# Side-Chain Recognition Between a Nanobody and a Bacteroidota Cupin

The target, a quercetin dioxygenase-like cupin family protein: MKQSKEFLLHKEIAVETVGNGVTRQIFGYNSQILLAKITFEKGSIGDVHQHPHVQTSYIESGKFEVMINNSKQILEKGDGFFVPGDTDHGVVCLEAGVIIDTFTPAREDFLK

The starting nanobody: EVQLVESGGGLVQAGGSLRLSCVASGITISNDTMAWYRQPPGNERDWVATIYEDDGFSADSVKGRFTVSRDNAKNTLYLQMNSLEPEDTATYYCWDFDNAIWGQGTLVTVSS

Here is the predicted structure of the unmutated complex.
């Protein structure tokens, strides 16, 4: 697996359930970078976890409490957060919404 | 030292009710975001309900039937489960989002 198509139409991208109340669509990628769209129901949780990939994230819609290590912040539409490699992070969805996650290098575990 | 211990599980007939308890020790959960998850036999762990501050949220599959609450004086999280169905059969786990701690689980079996 080398890279995605150049143009990615949301209606053509598979929606994968990754937890109760949480779905994911994989958008553009190659070995160096991957962008994913994560959709959350109100009250759902992206469990606290870590990975070696550096992550930058953007709140497209909704409202979330985001935890990074020991710090918490409520973020809403238009806000973003940055997660260095190997750093604990998680989210609680306070209002149904969407987070856009970008990873470098690509999350190859998402692609199988 | 730090533990979440679930109890209140058991065998119940369809249509019945159970109240699960999650007692915290070594930490105080009154200001934490807490959740209930369940793992049906042979399946992945699924989100069931979340309490954020004083507000409870439930997954669509249990909305109206399950209610999450807590008693700060007893340092205890509750899940009130009404109108139980065989599909609710699972091991139920307590989760503290703020401390990233799972409980040991309590088994609920709903017979038809």
């Amino acid at each position: 697996m080398k890279q995605s198509k150049e143009f990615l139409l949301h209606k053509e991208i598979a929606v994968e359930t990754v937890g109760n109340g949480v779905t994911r669509q994989i958008f553009g990628y190659n070995s160096q970078i991957l962008l994913a769209k994560i959709t959350f129901e109100k009250g759902s949780i992206g469990d606290v976890h870590q990975h070696p990939h550096v992550q930058t994230s953007y709140i497209e819609s909704g409202k979330f409490e985001v935890m990074i290590n020991n710090s918490k912040q409520i973020l809403e539409k238009g806000d973003g957060f940055f997660v260095p490699g190997d750093t604990d992070h998680g989210v609680v969805c306070l209002e149904a919404g969407v987070i856009i996650d970008t990873f470098t290098p690509a999350r190859e575990d998402f692609l199988k | 030292e730090v533990q979440l211990v679930e109890s209140g599980g058991g065998l119940v007939q369809a249509g019945g009710s159970l109240r699960l308890s999650c007692v915290a020790s070594g930490i105080t959960i009154s200001n934490d975001t807490m959740a209930w998850y369940r793992q049906p036999p042979g399946n992945e762990r699924d989100w069931v309900a979340t309490i954020y501050e004083d507000d409870g949220f439930s997954a669509d599959s249990v909305k109206g039937r399950f209610t999450v609450s807590r008693d700060n004086a007893k340092n205890t999280l509750y899940l009130q489960m009404n109108s139980l169905e065989p599909e609710d059969t699972a091991t139920y786990y307590c989760w503290d989002f703020d401390n990233a701690i799972w409980g040991q689980g309590t088994l609920v079996t709903v017979s038809s």

The target site comprised strand residues, including G43–I45, E65, M67, K72 and G90–V92, and loop residues, including N20, E41, K42, D47 and V48. Numbering is sequential along each chain, with no antibody scheme applied.

Every structure and every effect on binding was computed, and none was measured. Each variant carried swaps in the binder and was compared with the template, the best design up to that point.

## 1. F57→S

F57, in CDR2, lay against target K42 and G43. Introducing serine gave much tighter predicted binding, and the variant became the template. S57 still touched K42, and binder D55 gained a salt bridge to that lysine. A small polar residue may have given the charges room to pair.

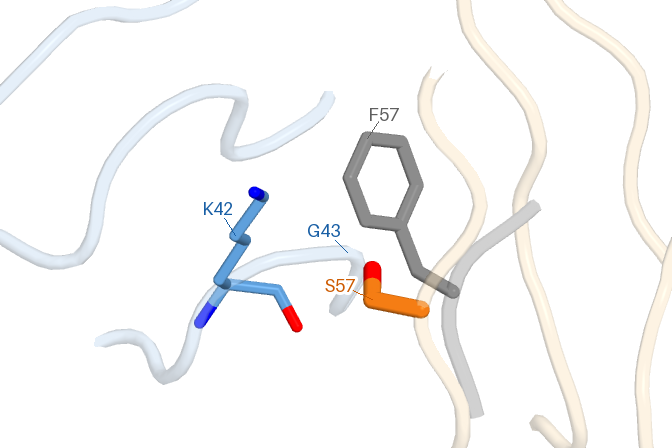
F57→S beside target K42 and G43, with the old side chain gray, the new one orange and target residues blue. Dashes in these pictures mark polar contacts in a single prediction; some don't hold up in repeat predictions, and the text doesn't count them.

## 2. F97→K

F97, in CDR3, covered target E65, M67 and G90–V92. Predicted affinity declined sharply. Lysine formed a salt bridge with E65 but otherwise touched only V92, and the ion pair apparently could not repay the lost nonpolar contact.

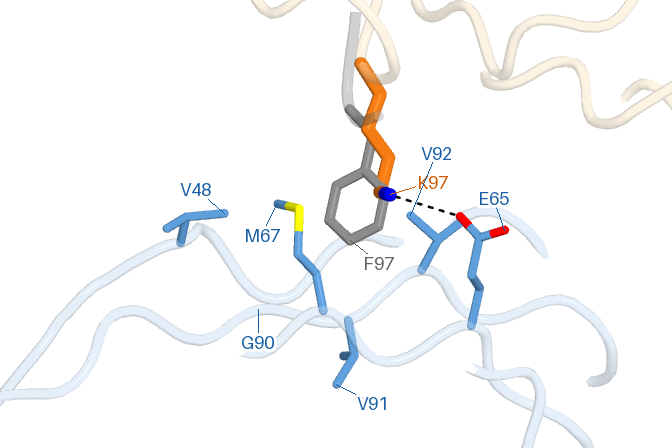
F97→K among target V48, E65, M67 and G90–V92.

## 3. D55→Q

Consider D55, the CDR2 partner of target K42. Glutamine lowered computed affinity greatly, leaving no reliable binding pose. A neutral amide cannot form a salt bridge, which suggested that the charge mattered.

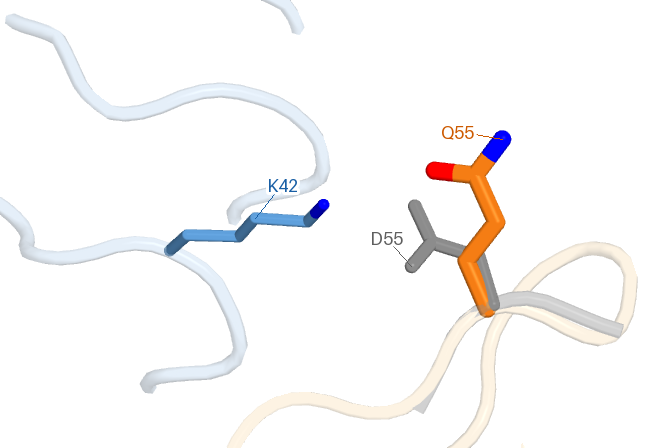
D55→Q near target K42, overlaid on the template's pose.

## 4. D55→K + S57→L + F97→D

D55 and S57 flanked target K42, while F97 covered the patch around V92. This binder was a far weaker predicted hit and could not be placed with confidence. Repulsion from K42 and a charge on nonpolar surface were both plausible, inseparable causes.

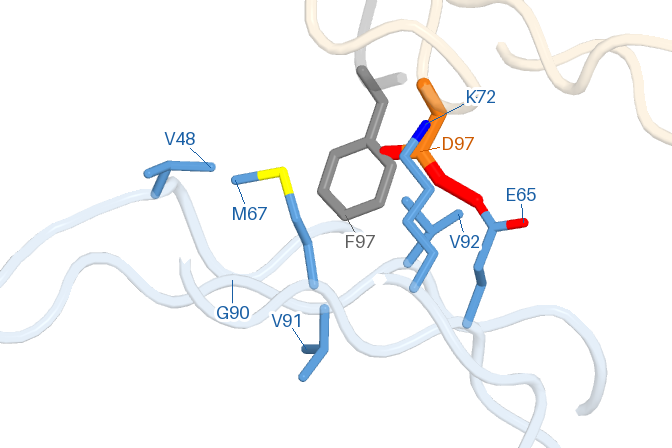
F97→D among target V48, E65, M67, K72 and G90–V92.

## 5. D55→M

D55 paired with target K42. With methionine there, binding was expected to decrease steeply. M55 made no lasting contact, and framework W47 lost its hydrogen bonds to target N20 and G43. The salt bridge may have steadied the wider interface.

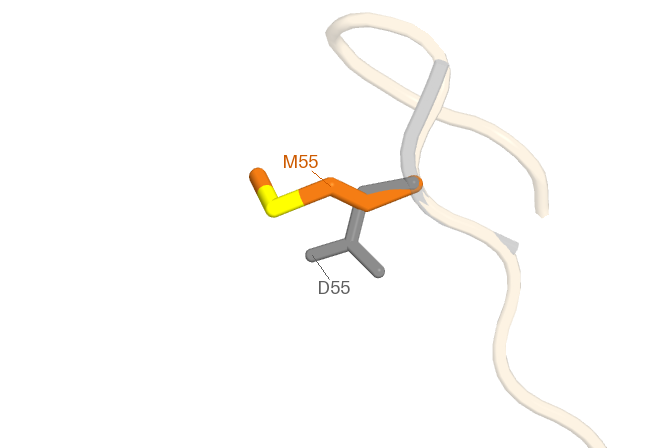
D55→M, with the old binder overlaid on the new pose and no target residue near enough to draw.

## 6. S57→D + A59→S + F97→W

S57 touched target K42, CDR2 residue A59 grazed N20 and E41, and F97 covered the V92 patch. The combination was predicted to bind more tightly and became the template. D57 added a salt bridge to K42, and S59 a hydrogen bond to N20. W97 extended to target I45 and V48 and hydrogen-bonded to E65. All three looked complementary, but none could be credited alone.

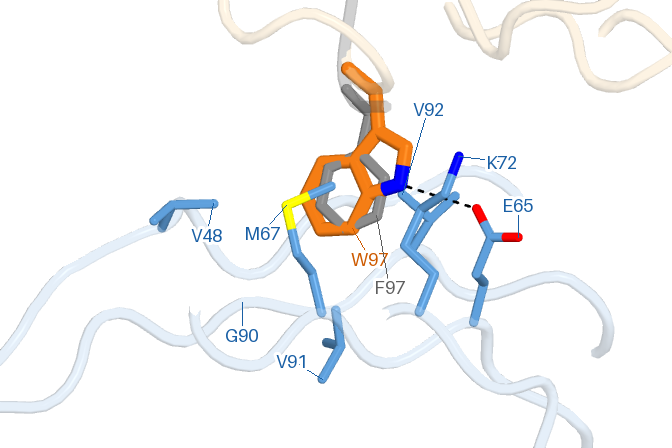
F97→W among target V48, E65, M67, K72 and G90–V92.

## 7. Y52→W + E53→K + W97→Y

In CDR2, Y52 touched target L94 and E53 had no regular partner, while W97 spanned the V92 patch. Introducing these swaps gave much looser modelled binding, in a different pose. W52 moved onto the patch, K53 met target M67, and Y97 touched only G43 and V92. The new tryptophan may have claimed the surface vacated by the old one.

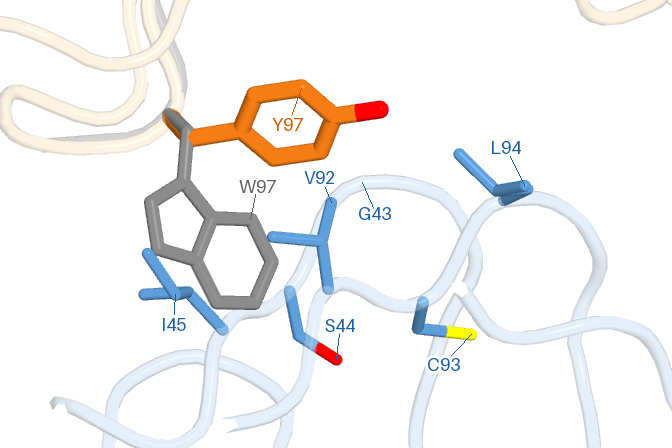
W97→Y near target G43–I45 and V92–L94, with the old binder overlaid on the new pose.

## 8. Y52→W

Y52 rested on target L94. With tryptophan alone, predicted affinity hardly departed from the template's, so the swap was not retained. W52 added contacts with target K42 and G43, but binder D57 lost its salt bridge, perhaps offsetting them.

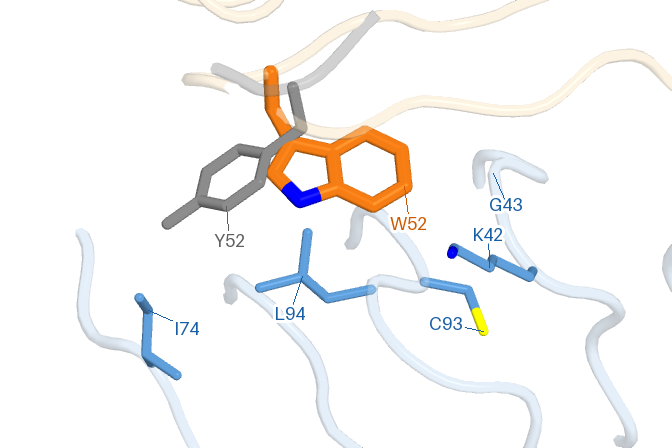
Y52→W beside target K42, G43, I74, C93 and L94.

## 9. D57→F

D57 touched target G43 and paired with K42. Restoring phenylalanine lowered computed affinity greatly. The ring touched both residues, but neither position 57 nor D55 now formed a salt bridge to K42. As variant 1 had suggested, the ring seemed to hinder the neighbouring ion pair.

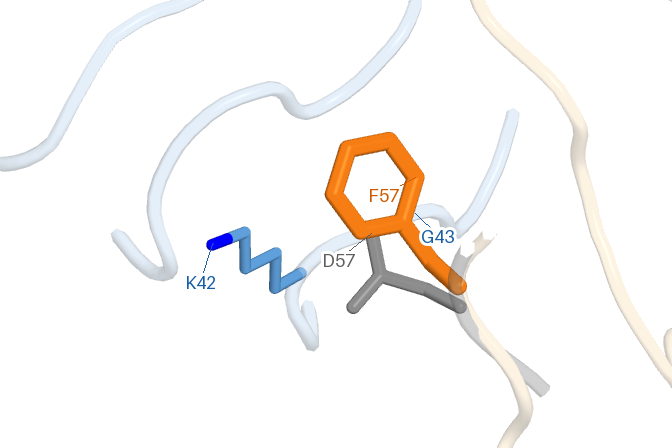
D57→F beside target K42 and G43.

## 10. S59→T

S59 hydrogen-bonded to target N20. The threonine binder was a comparable predicted hit, and the template stood. T59 packed against N20 instead, while framework D46 gained a hydrogen bond to the N20 backbone and binder S61 lost its bond to N20. The exchange appeared roughly even.

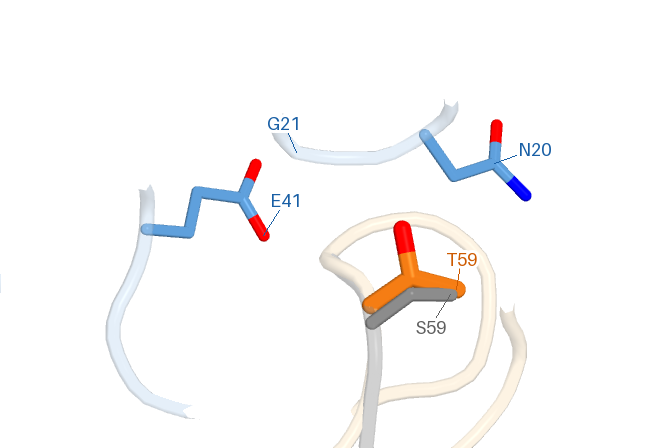
S59→T beside target N20, G21 and E41.

## 11. W97→L

W97 covered the target's V92 patch and hydrogen-bonded to E65. With leucine, binding was expected to fall far below the template's, and no dependable pose emerged. Hydrophobicity alone seemed insufficient without a broad ring.

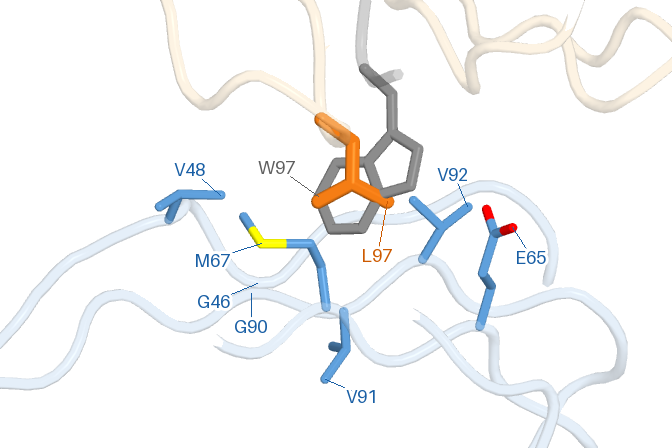
W97→L among target G46, V48, E65, M67 and G90–V92.

## 12. A35→Y

A35, in CDR1, only brushed target I45. The tyrosine variant was predicted to bind far more loosely and had no convincing placement. There was probably too little room for a ring.

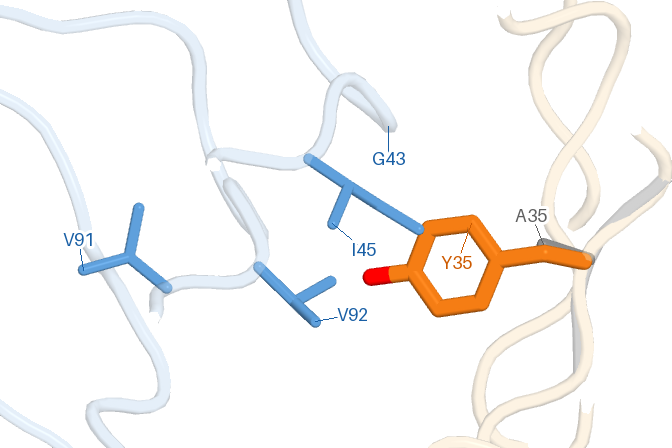
A35→Y near target G43, I45, V91 and V92, overlaid on the template's pose.

## 13. G56→A + D57→F + W97→L

G56, in CDR2, had no persistent contact, D57 paired with target K42, and W97 covered the V92 patch. Introducing all three swaps gave much weaker predicted binding and an uncertain pose. Two had already been damaging alone, so the effect of A56 remained unknown.

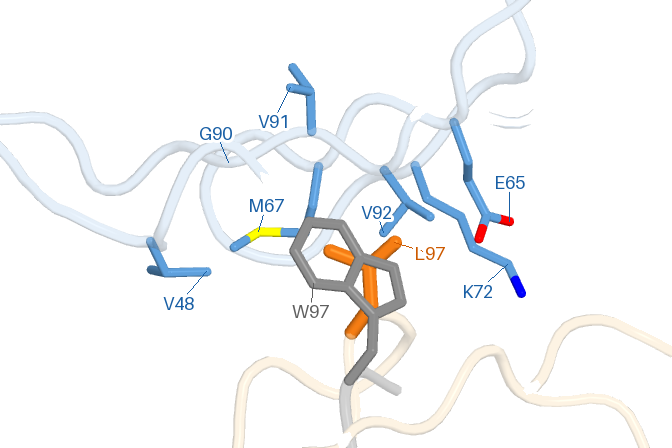
W97→L among target V48, E65, M67, K72 and G90–V92.

## 14. A35→I + W97→T + D98→E

A35 bordered target I45 and W97 covered the V92 patch, while CDR3 residue D98 paired with K72, close to the like-charged E65. Computed affinity declined sharply, with no trustworthy pose. Losing the indole was a likely cause, although the other swaps could have contributed.

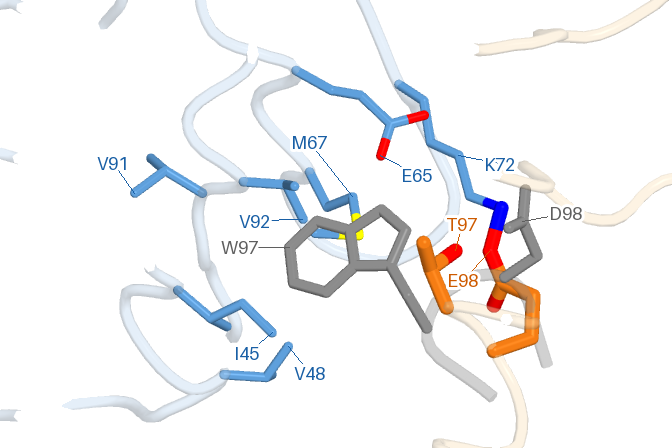
W97→T + D98→E among target I45, V48, E65, M67, K72, V91 and V92.

## 15. D57→Q

Consider D57, with its salt bridge to target K42. Glutamine neither raised nor lowered predicted affinity appreciably, and the template stayed. Q57 still touched K42 and G43. Unlike position 55, this one apparently did not need its charge.

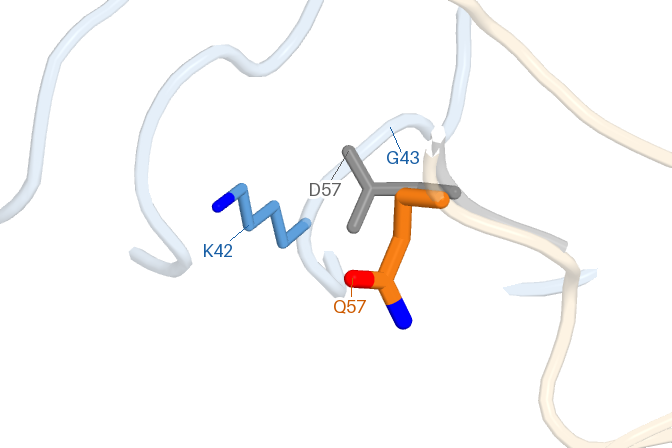
D57→Q beside target K42 and G43.

## 16. S59→R

S59 hydrogen-bonded to target N20. The arginine binder was a far weaker predicted hit. R59 also bonded to N20, but binder W47 lost its backbone hydrogen bond to that residue, and S61 lost its bond too. The large charged group may have disturbed this network.

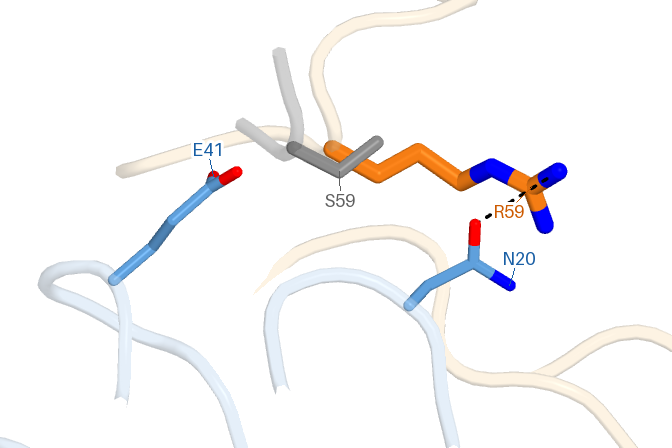
S59→R beside target N20 and E41.

## 17. Y52→W + E53→K + D57→F

Y52 touched target L94, E53 had no stable partner, and D57 paired with K42. Binding was expected to stay level, and the template was kept. W52 hydrogen-bonded to target E65 and touched I74 and L94, K53 remained unengaged, and F57 lay against K42 and G43. One or both companion swaps seemingly offset the cost of F57.

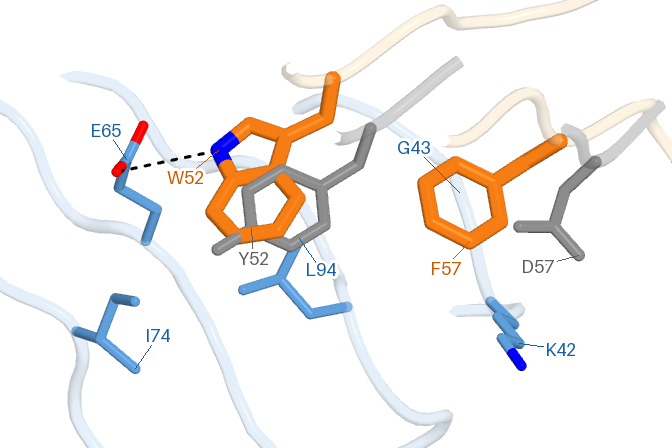
Y52→W + D57→F among target K42, G43, E65, I74 and L94.

## 18. S59→M

S59 hydrogen-bonded to target N20. The methionine variant was predicted to bind more tightly and became the template. M59 packed against N20, and binder D46 gained contacts with target G19 and the N20 backbone. Threonine had made similar contacts without benefit, so these did not explain the gain.

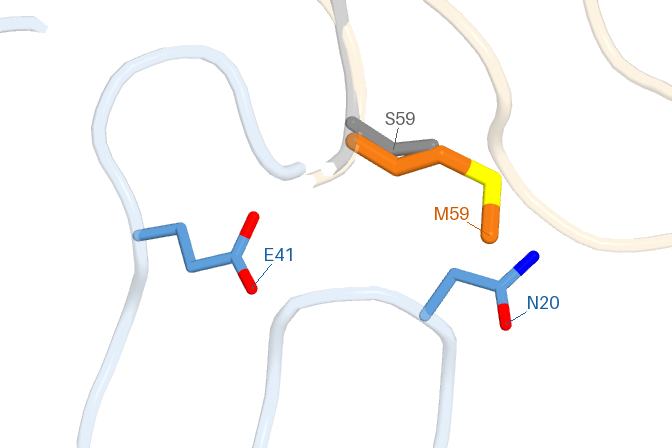
S59→M beside target N20 and E41.

## 19. T50→S

T50, in CDR2, touched target G43 and hydrogen-bonded to its backbone. Introducing serine gave much looser predicted binding. S50 kept its hydroxyl but held no lasting contact, so threonine's methyl group probably supplied packing and oriented the bond.

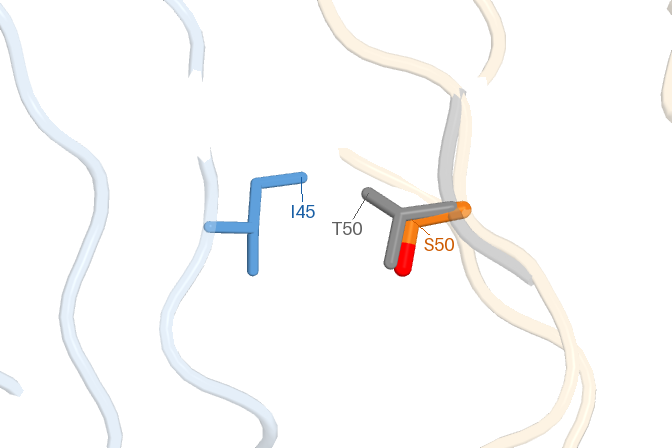
T50→S near target I45, with the old binder overlaid on the new pose.

## What the target wanted from a binder

The best design came from variant 18 and carried F57→D + A59→M + F97→W. Its interface was modelled with confidence, and its predicted binding was far stronger than that of the starting nanobody.

Its sequence: EVQLVESGGGLVQAGGSLRLSCVASGITISNDTMAWYRQPPGNERDWVATIYEDDGDSMDSVKGRFTVSRDNAKNTLYLQMNSLEPEDTATYYCWDWDNAIWGQGTLVTVSS

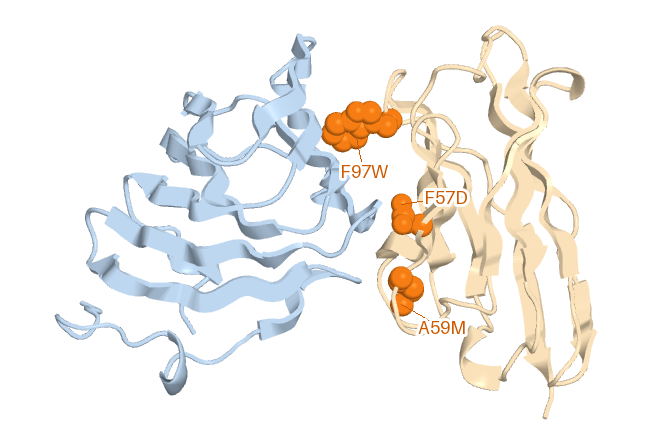
The final complex, with the target pale blue, the binder pale orange and side chains that differ from the start as orange spheres.

The predictions favored a broad aromatic residue, tryptophan or phenylalanine, at binder position 97, over target M67 and G90–V92. Target K42 called for aspartate at 55, with a polar neighbour at 57 that did not have to be charged. T50 suited the backbone of target G43, methionine at 59 did best beside target N20, and position 52 accepted either tyrosine or tryptophan. Framework Y37, D46 and W47 supplied hydrogen bonds to target D47, N20 and G43 but were never varied.

The predictions argued against lysine or leucine at 97, an uncharged residue at 55, tyrosine at 35, serine at 50, arginine at 59, and phenylalanine at 57 without compensating swaps.